The target was ferrous iron transport protein A from Neobittarella massiliensis.

Target sequence: MRAKELPARTLRDLRPGQSGRVGEVGGSGPLRTRLLELGLTPGVRVLVKKVAPFGDPIEISLRGYVLSLRKSQAQEITLAGR

Starting antibody Fv, numbered sequentially along each chain: VH: EVKLQESGPSLVKPSQTLSLTCSVTGDSVSKGLWSWIRQFPGNRLEYMGFVSGAGITQYNPSLKSRISITRDTSKNQYYLDLNSVTTEDTAVYYCANGNLDYWGQGTTVTVSS VL: DIELTQSPATLSVTPGNSVSISCRASQSLYFGDDVYALFWYQQKSHESPRLLIKYADELQSGIPSRFSGSGSGTDFTLSINSVETEDLAVYFCQQGKTSPWTFGGGTKLEIK

Computed backbone of the complex, before any changes:
């Protein structure tokens, strides 16, 4: 059993070098639509490459495809199990 | 259930452009990533590239700007154009989703004079 | 590019026995959090590839449990426990860490 401390809940919670599988993508509306259009769909694994000062933007890798997200976008993307 | 189906010509002459269509049902091309893969005689597989629902692309550098992958969200289709083909482009061409867990049946394209 | 070398190229097995197929990558496939971006596919004659294993050791939904994956770093193995006649196919590994994604050369499994 892994330690329960500090589990990442959303993509915003990951640090550089960590990865997570996308669970749910933000509620409804234009933000959700834009994230899905960029390829951030349930089940895809993303790796956090860099986080800028103050937490914005967050650079991620989507199987070698690099995106920059704001922390407000990343917090709308929940992480699924391993 | 997601289904992908390739269509296009089976014979293309050298120096022409190979153009293929992937028709998608059961999911929207406006979301996720959408791939093209080809398989040469002798079984070797080559990942060609993808287009996202937003129209962002990434291509295998081996195709040296000969490749273009586009989509039409209103038709729920995406496309491969490969310019200046040679006999070495003879292969089975597959469309597949971004996770490569759904593949089309493949279409054989022969490049010959 | 990350090269993937599969061994053996061909394998022949009696139904009920077990086999292992090796895939070696030219670079680590580490993708954070003890995850490795290595995938296994089955391709039967006249069919498209079918995803078996994701991220080195995750069985794809709908795939029989006699298939399993293992490995880390650069060395990965597909195992088939108690091979069945329908397992006649070519098996490919694929790395999803770095563009361009690349495939191994394939391993042909023959059933006796």
């Amino acid at each position: 059993m892994r330690a329960k401390e500090l589990p990442a809940r959303t993509l915003r919670d990951l640090r550089p070098g960590q990865s997570g599988r996308v669970g749910e993508v933000g509620g409804s509306g234009p933000l959700r639509t834009r994230l899905l259009e960029l390829g951030l769909t349930p089940g895809v694994r993303v790796l956090v490459k860099k986080v800028a000062p103050f937490g914005d933007p967050i650079e991620i890798s989507l199987r070698g495809y690099v995106l920059s997200l704001r922390k407000s976008q990343a917090q709308e993307i929940t992480l699924a199990g391993r | 259930e997601v289904k992908l189906q390739e269509s296009g010509p089976s014979l293309v002459k050298p120096s022409q452009t190979l153009s293929l269509t992937c028709s998608v049902t059961g999911d929207s091309v406006s979301k996720g990533l959408w791939s093209w893969i080809r398989q040469f005689p002798g079984n070797r597989l080559e990942y060609m590239g993808f287009v996202s629902g937003a129209g962002i692309t990434q291509y295998n550098p081996s195709l040296k700007s000969r490749i273009s992958i586009t989509r039409d969200t209103s038709k729920n289709q995406y496309y491969l154009d490969l310019n200046s083909v040679t006999t070495e482009d003879t292969a089975v061409y597959y469309c597949a989703n971004g996770n490569l867990d759904y593949w089309g049946q493949g279409t054989t394209v022969t490049v010959s004079s | 590019d990350i090269e993937l070398t599969q061994s053996p190229a061909t394998l022949s097995v009696t139904p009920g026995n077990s086999v292992s197929i090796s895939c070696r990558a030219s670079q680590s496939l580490y993708f954070g959090d003890d995850v490795y971006a290595l995938f296994w596919y089955q391709q039967k004659s006249h069919e498209s590839p079918r995803l078996l294993i994701k991220y080195a050791d995750e069985l794809q939904s709908g795939i029989p449990s006699r298939f399993s994956g293992s490995g880390s770093g650069t060395d990965f193995t597909l195992s088939i426990n108690s091979v069945e006649t329908e397992d006649l196919a070519v098996y490919f590994c694929q790395q999803g860490k770095t563009s361009p994604w690349t495939f191994g050369g394939g391993t042909k499994l023959e059933i006796k």

All structures and binding effects described here were computed rather than measured.

The first step made the change VL D33→Y in CDR-L1, and the predicted interaction with the target suffered greatly. The aspartate had rested against target Q18. The tyrosine kept that contact and added a hydrogen bond to Q18, but the neighbouring VL G32 lost its backbone hydrogen bond to target S19. The bulky ring may have unsettled the loop, although the contacts alone did not account for so large a penalty. The starting design remained the template.

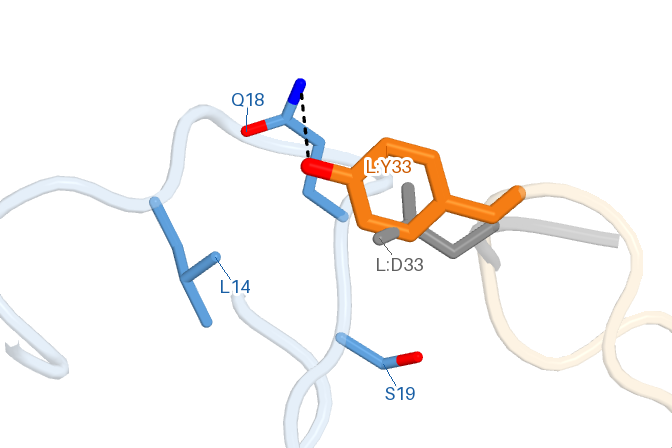
VL D33→Y is shown with the old side chain in gray, the new one in orange and target L14, Q18 and S19 in blue. These views use one predicted model apiece and draw its polar contacts as dashes; a bond that most other predictions lack is treated as absent in the text.

In terms of modelled binding, VH G53→V in CDR-H2 was a setback relative to the template. The glycine had formed a backbone-to-backbone hydrogen bond with E37, in a target helix, whereas the valine merely leaned on that residue. VH A54 also lost its backbone bond to E37, and new contacts, including one between VH A54 and target L38, did not compensate. Close pairing of the main chains probably depended on the small size or conformational freedom of glycine, which was retained.

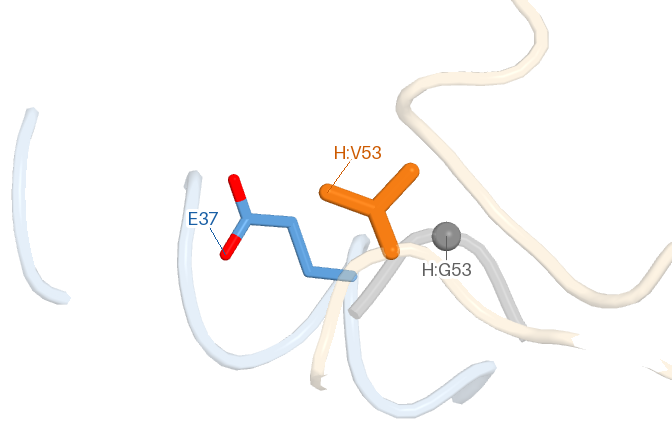
VH G53→V is shown with target E37.

The next step examined VL F31→W in CDR-L1, which diminished predicted binding and was discarded. The phenylalanine had lain across target strand residues R45, V46 and L47. Tryptophan kept the backbone hydrogen bond to target S19 and still reached R45 and L47, but it lost V46, and the bond from VL G32 to S19 disappeared. Although VL D33 gained a bond to the S19 backbone, the larger ring appeared to fit this surface less well.

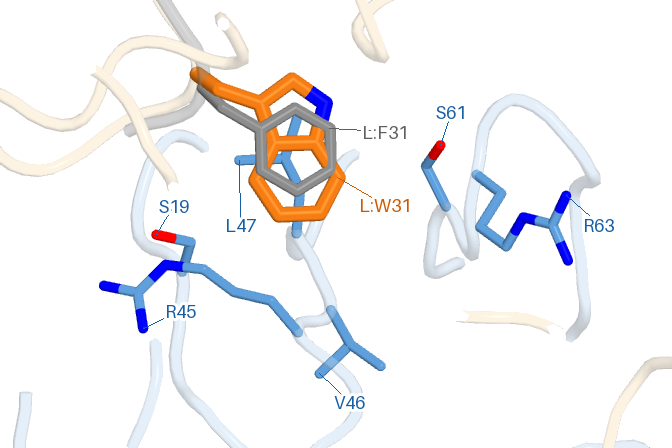
VL F31→W is shown with target S19, R45, V46, L47, S61 and R63.

In CDR-H1, VH G32→T reduced computed binding and was not kept. Like the glycine, the threonine formed a main-chain hydrogen bond with target L36. Elsewhere, VH G98 lost its backbone bond to target R63, while the gains included a contact between VH Q58 and target Y65. A branched side chain may have been awkward so near the helix, but the local contacts did not show why.

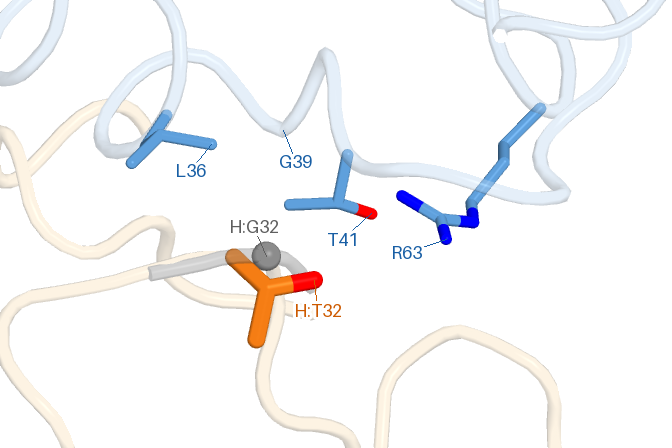
VH G32→T is shown with target L36, G39, T41 and R63.

After VH S52→N in CDR-H2, binding was predicted to be better than that of the template. The serine had only grazed target E37 and L38, whereas the asparagine settled against L38 and hydrogen-bonded to target Y65. Its longer, polar side chain apparently bridged helix and strand, outweighing the lost contacts of VH L33 with target G39 and of VH I56 with Y65. This variant became the template.

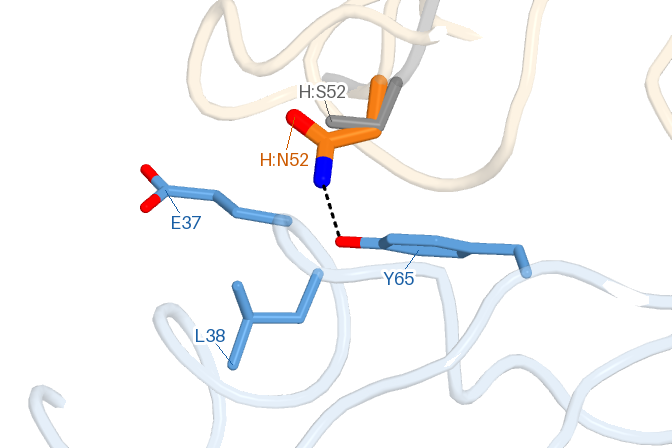
VH S52→N is shown with target E37, L38 and Y65.

With VH D101→S in CDR-H3, the modelled interaction was essentially unaffected. Neither residue made lasting contact with the target, which probably explained why removing the charge mattered little. A salt bridge appeared between VL D57 and target R82 without evident benefit, and the template stood.

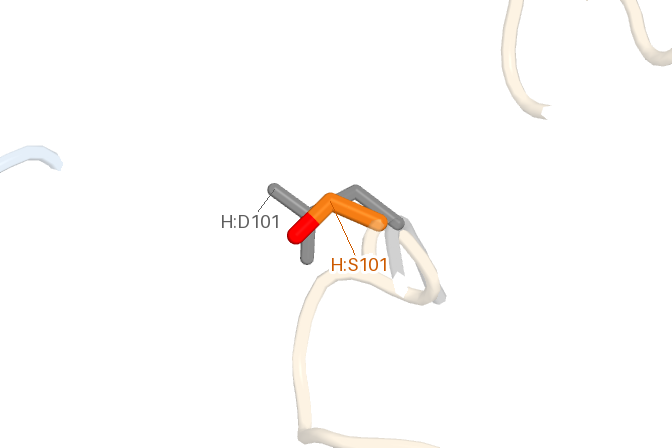
VH D101→S is shown, with no target residue near enough to be drawn.

VL Y30→N in CDR-L1 was neither a gain nor a loss in predicted binding, and was set aside. Neither the ring nor the amide engaged the target steadily. Elsewhere, VL D33 bonded to the backbone of target S19, and VH L33 replaced VL F39 against target R63, in what seemed an even exchange.

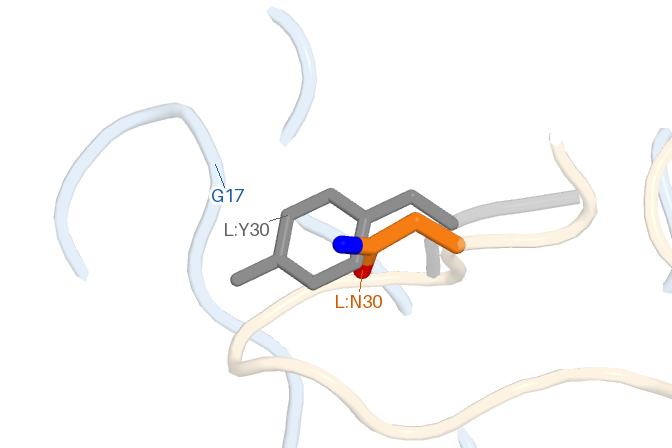
VL Y30→N is shown with target G17.

VH G98→S in CDR-H3 was examined next and left expected binding about the same. In this template the glycine only brushed target R63, while the serine formed a backbone hydrogen bond to it. An added bond thus did not guarantee an advantage, and the glycine stayed.

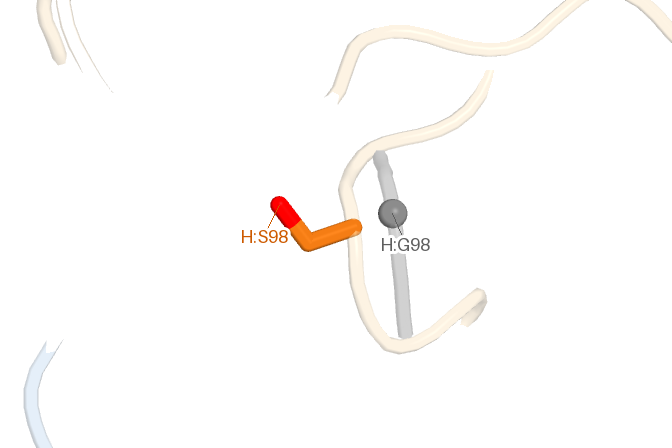
VH G98→S is shown, with no target residue close enough to appear.

In CDR-L3, VL T98→R did not appreciably alter computed binding and was not adopted. Both side chains scarcely reached target G64, suggesting that the added length and charge found no partner. VH I56 regained target Y65 and VH N99 hydrogen-bonded to target R63, while VL F39 lost its contact with R63.

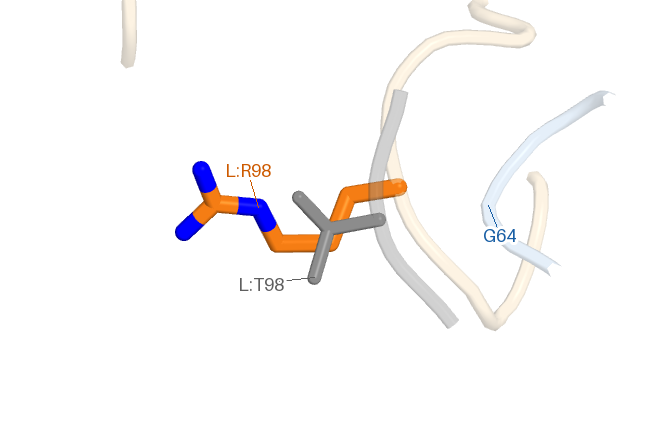
VL T98→R is shown with target G64.

Binding after VH F50→R in CDR-H2 was predicted to be worse than that of the template. Both residues lay against target Y65, which also gained a contact from VH Q58, while VL F31 lost one with target S61. A neutral aromatic ring probably suited the tyrosine better than a flexible, charged side chain that formed no salt bridge with the target. The phenylalanine was retained.

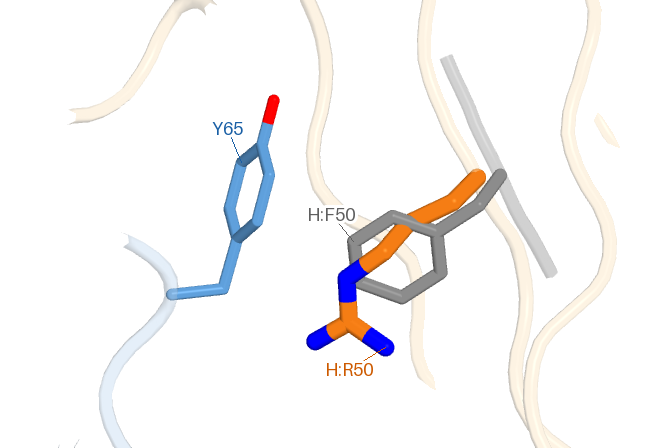
VH F50→R is shown with target Y65.

The predicted interaction of the VL K97→L variant, altered in CDR-L3, was much like that of the template, which was kept. Lysine and leucine alike only skimmed target S61, R63 and G64, so a hydrophobic side chain presumably had little surface to bury. VL F31 meanwhile traded its packing against target S61 for packing against S19.

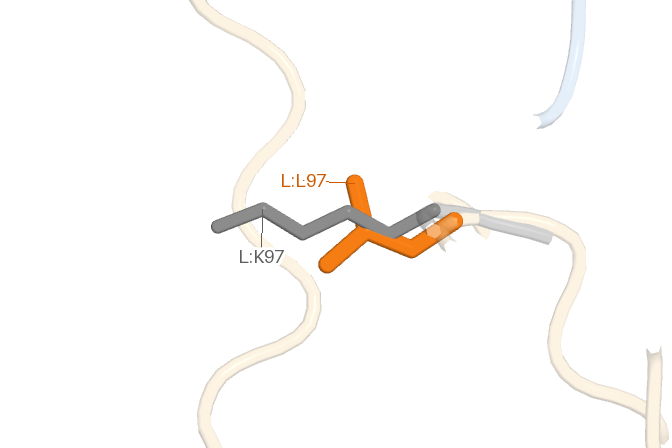
VL K97→L is shown, with no target residue near enough to be drawn.

In terms of computed binding, VL W101→Q in CDR-L3 was an improvement over the template. The tryptophan had rested against target R63 and hydrogen-bonded to its backbone. Glutamine preserved the packing but bonded to the arginine side chain instead. VL S99 also came to lie against target G64, while VL F31 lost target S61. Unlike the indole, the amide offers an oxygen that can accept a hydrogen bond from arginine, and its smaller size may have let the loops approach more closely. The change joined VH S52→N in the template.

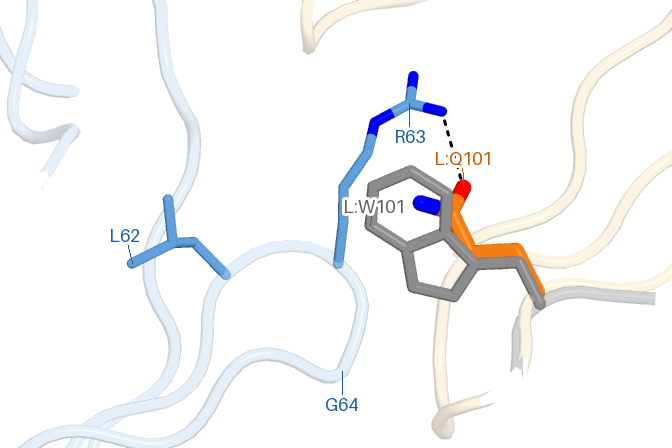
VL W101→Q is shown with target L62, R63 and G64.

The following step examined VL Y55→L in CDR-L2, which left predicted binding largely unaffected. Leucine lay against target R45 as tyrosine had, and VL D33 gained a bond to the target S19 backbone. The R45 contact seemed to need nonpolar surface more than an aromatic ring. The template was unchanged.

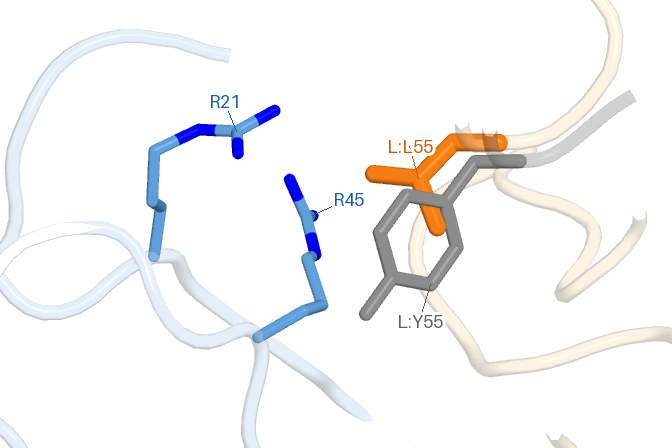
VL Y55→L is shown with target R21 and R45.

In CDR-H2, VH G53→P sharply reduced modelled binding and was rejected. Proline has no backbone amide hydrogen to donate, and its ring restricts the main chain. As with valine, simple packing replaced the backbone bond to target E37, and VH A54 lost its own bond to that residue. VH N52 additionally lost its packing on target L38 and a hydrogen bond to the L38 backbone, bonding to the E37 backbone instead. This wider disruption probably explained the heavy penalty, which a new contact between VH K31 and target T41 did not offset.

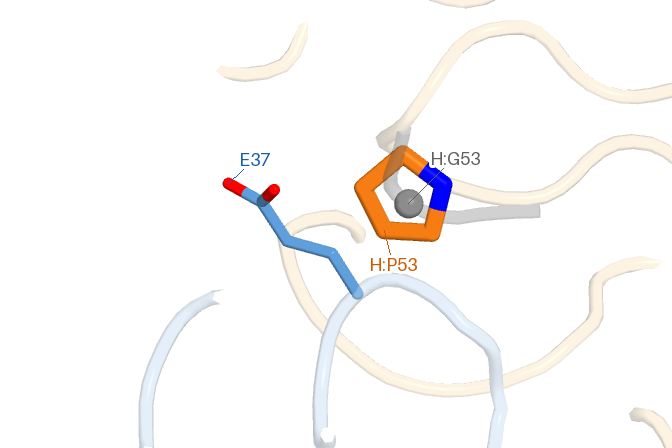
VH G53→P is shown with target E37.

After VL S99→A in CDR-L3, expected binding was on par with that of the template. Alanine sat against target G64 just as serine had, implying that the hydroxyl contributed little. The change was not carried forward.

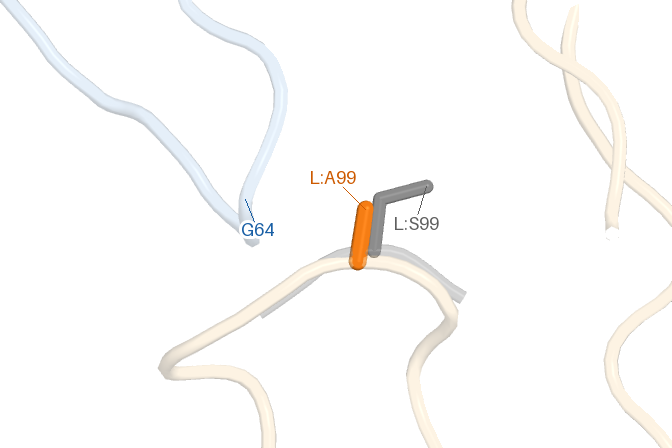
VL S99→A is shown with target G64.

With VL K97→Q in CDR-L3, the computed interaction was again about the same, and the lysine stayed. Both residues made only glancing contact with target S61 and G64, although VL D33 gained a bond to the target S19 backbone. Together with the leucine variant, this suggested a peripheral position tolerant of charged, polar and nonpolar side chains.

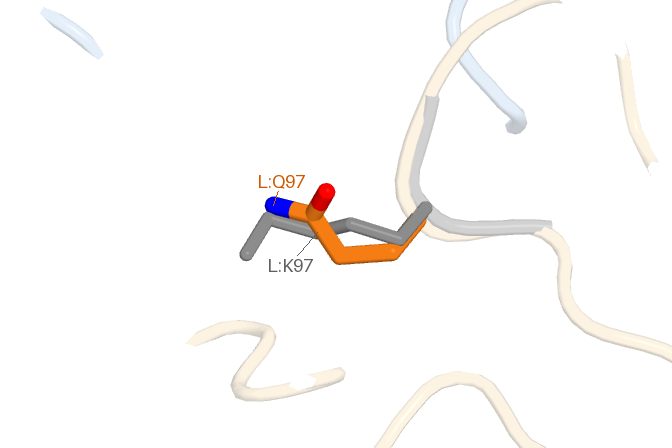
VL K97→Q is shown, with no target residue close enough to appear.

VH G32→S in CDR-H1 brought neither gain nor loss in predicted binding and was not adopted. The main-chain hydrogen bond with target L36 persisted, and no other contact changed. Since threonine had fared worse in the starting design, the position seemed to have room for a small side chain but not a branched one.

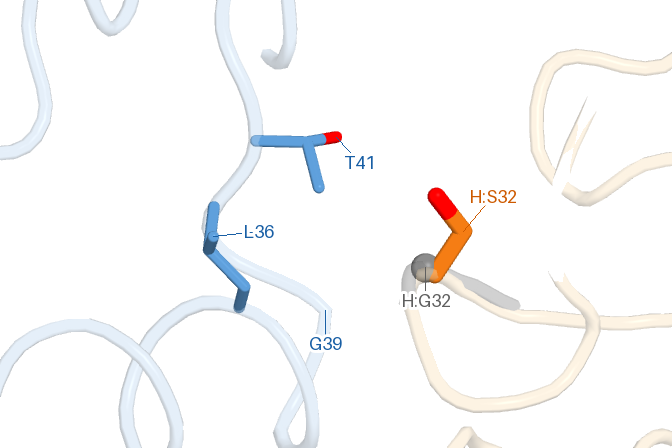
VH G32→S is shown with target L36, G39 and T41.

When VL E58→D in CDR-L2 was examined, modelled binding was essentially unaffected. The shorter acid preserved the salt bridge with target R21, suggesting that either length could serve. The positive charge of framework residue VL K54 no longer lay close to R21, but this brought no evident advantage, and the template was kept.

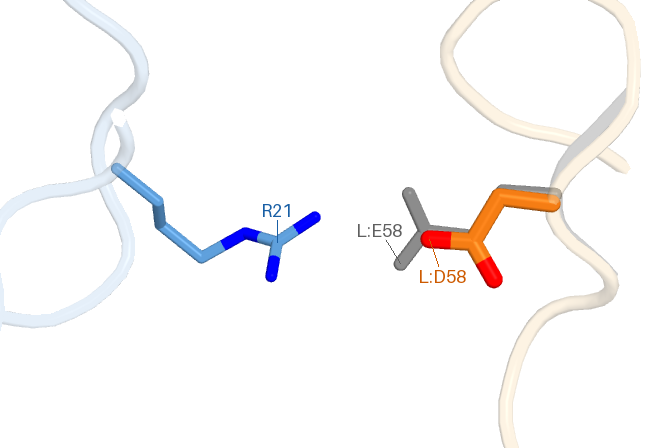
VL E58→D is shown with target R21.

The best design overall carried VH S52→N and VL W101→Q. It was predicted to bind far better than the starting design, and its interface was modelled with confidence.

Final sequence: VH: EVKLQESGPSLVKPSQTLSLTCSVTGDSVSKGLWSWIRQFPGNRLEYMGFVNGAGITQYNPSLKSRISITRDTSKNQYYLDLNSVTTEDTAVYYCANGNLDYWGQGTTVTVSS VL: DIELTQSPATLSVTPGNSVSISCRASQSLYFGDDVYALFWYQQKSHESPRLLIKYADELQSGIPSRFSGSGSGTDFTLSINSVETEDLAVYFCQQGKTSPQTFGGGTKLEIK

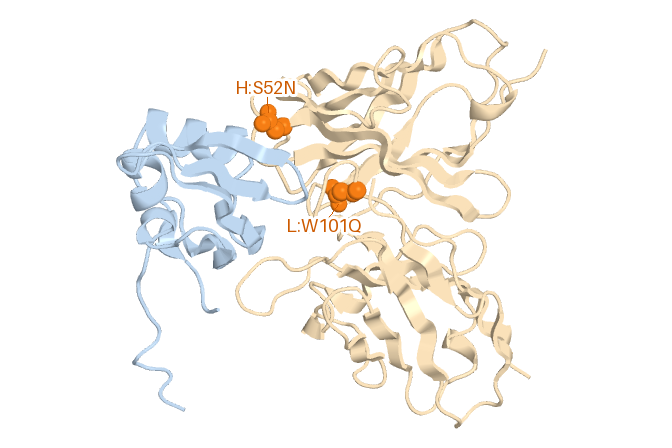
The whole final complex is shown with the target in pale blue, the binder in pale orange and the side chains that differ from the start as orange spheres.

Taken together, the predictions favoured a binder that met target helix residues L36 and E37 with its main chain, through glycine or serine at VH 32, glycine at VH 53 and the adjoining VH A54. They favoured asparagine at VH 52 to link target L38 and Y65, phenylalanine at VH 50 against Y65, and glutamine at VL 101 to hydrogen-bond with target R63. On the VL side, they also preferred phenylalanine at VL 31 across target R45 to L47 and aspartate at VL 33 beside target Q18. Either tyrosine or leucine served at VL 55 against target R45, and either acid at VL 58 opposite target R21.

The predictions disfavoured valine or proline at VH 53, threonine at VH 32, arginine at VH 50, and the bulkier aromatic replacements at VL 31 and VL 33. Most changes at the fringe of the interface made little difference, and the predicted gains came from amide side chains placed where they could both pack against the target and hydrogen-bond to it.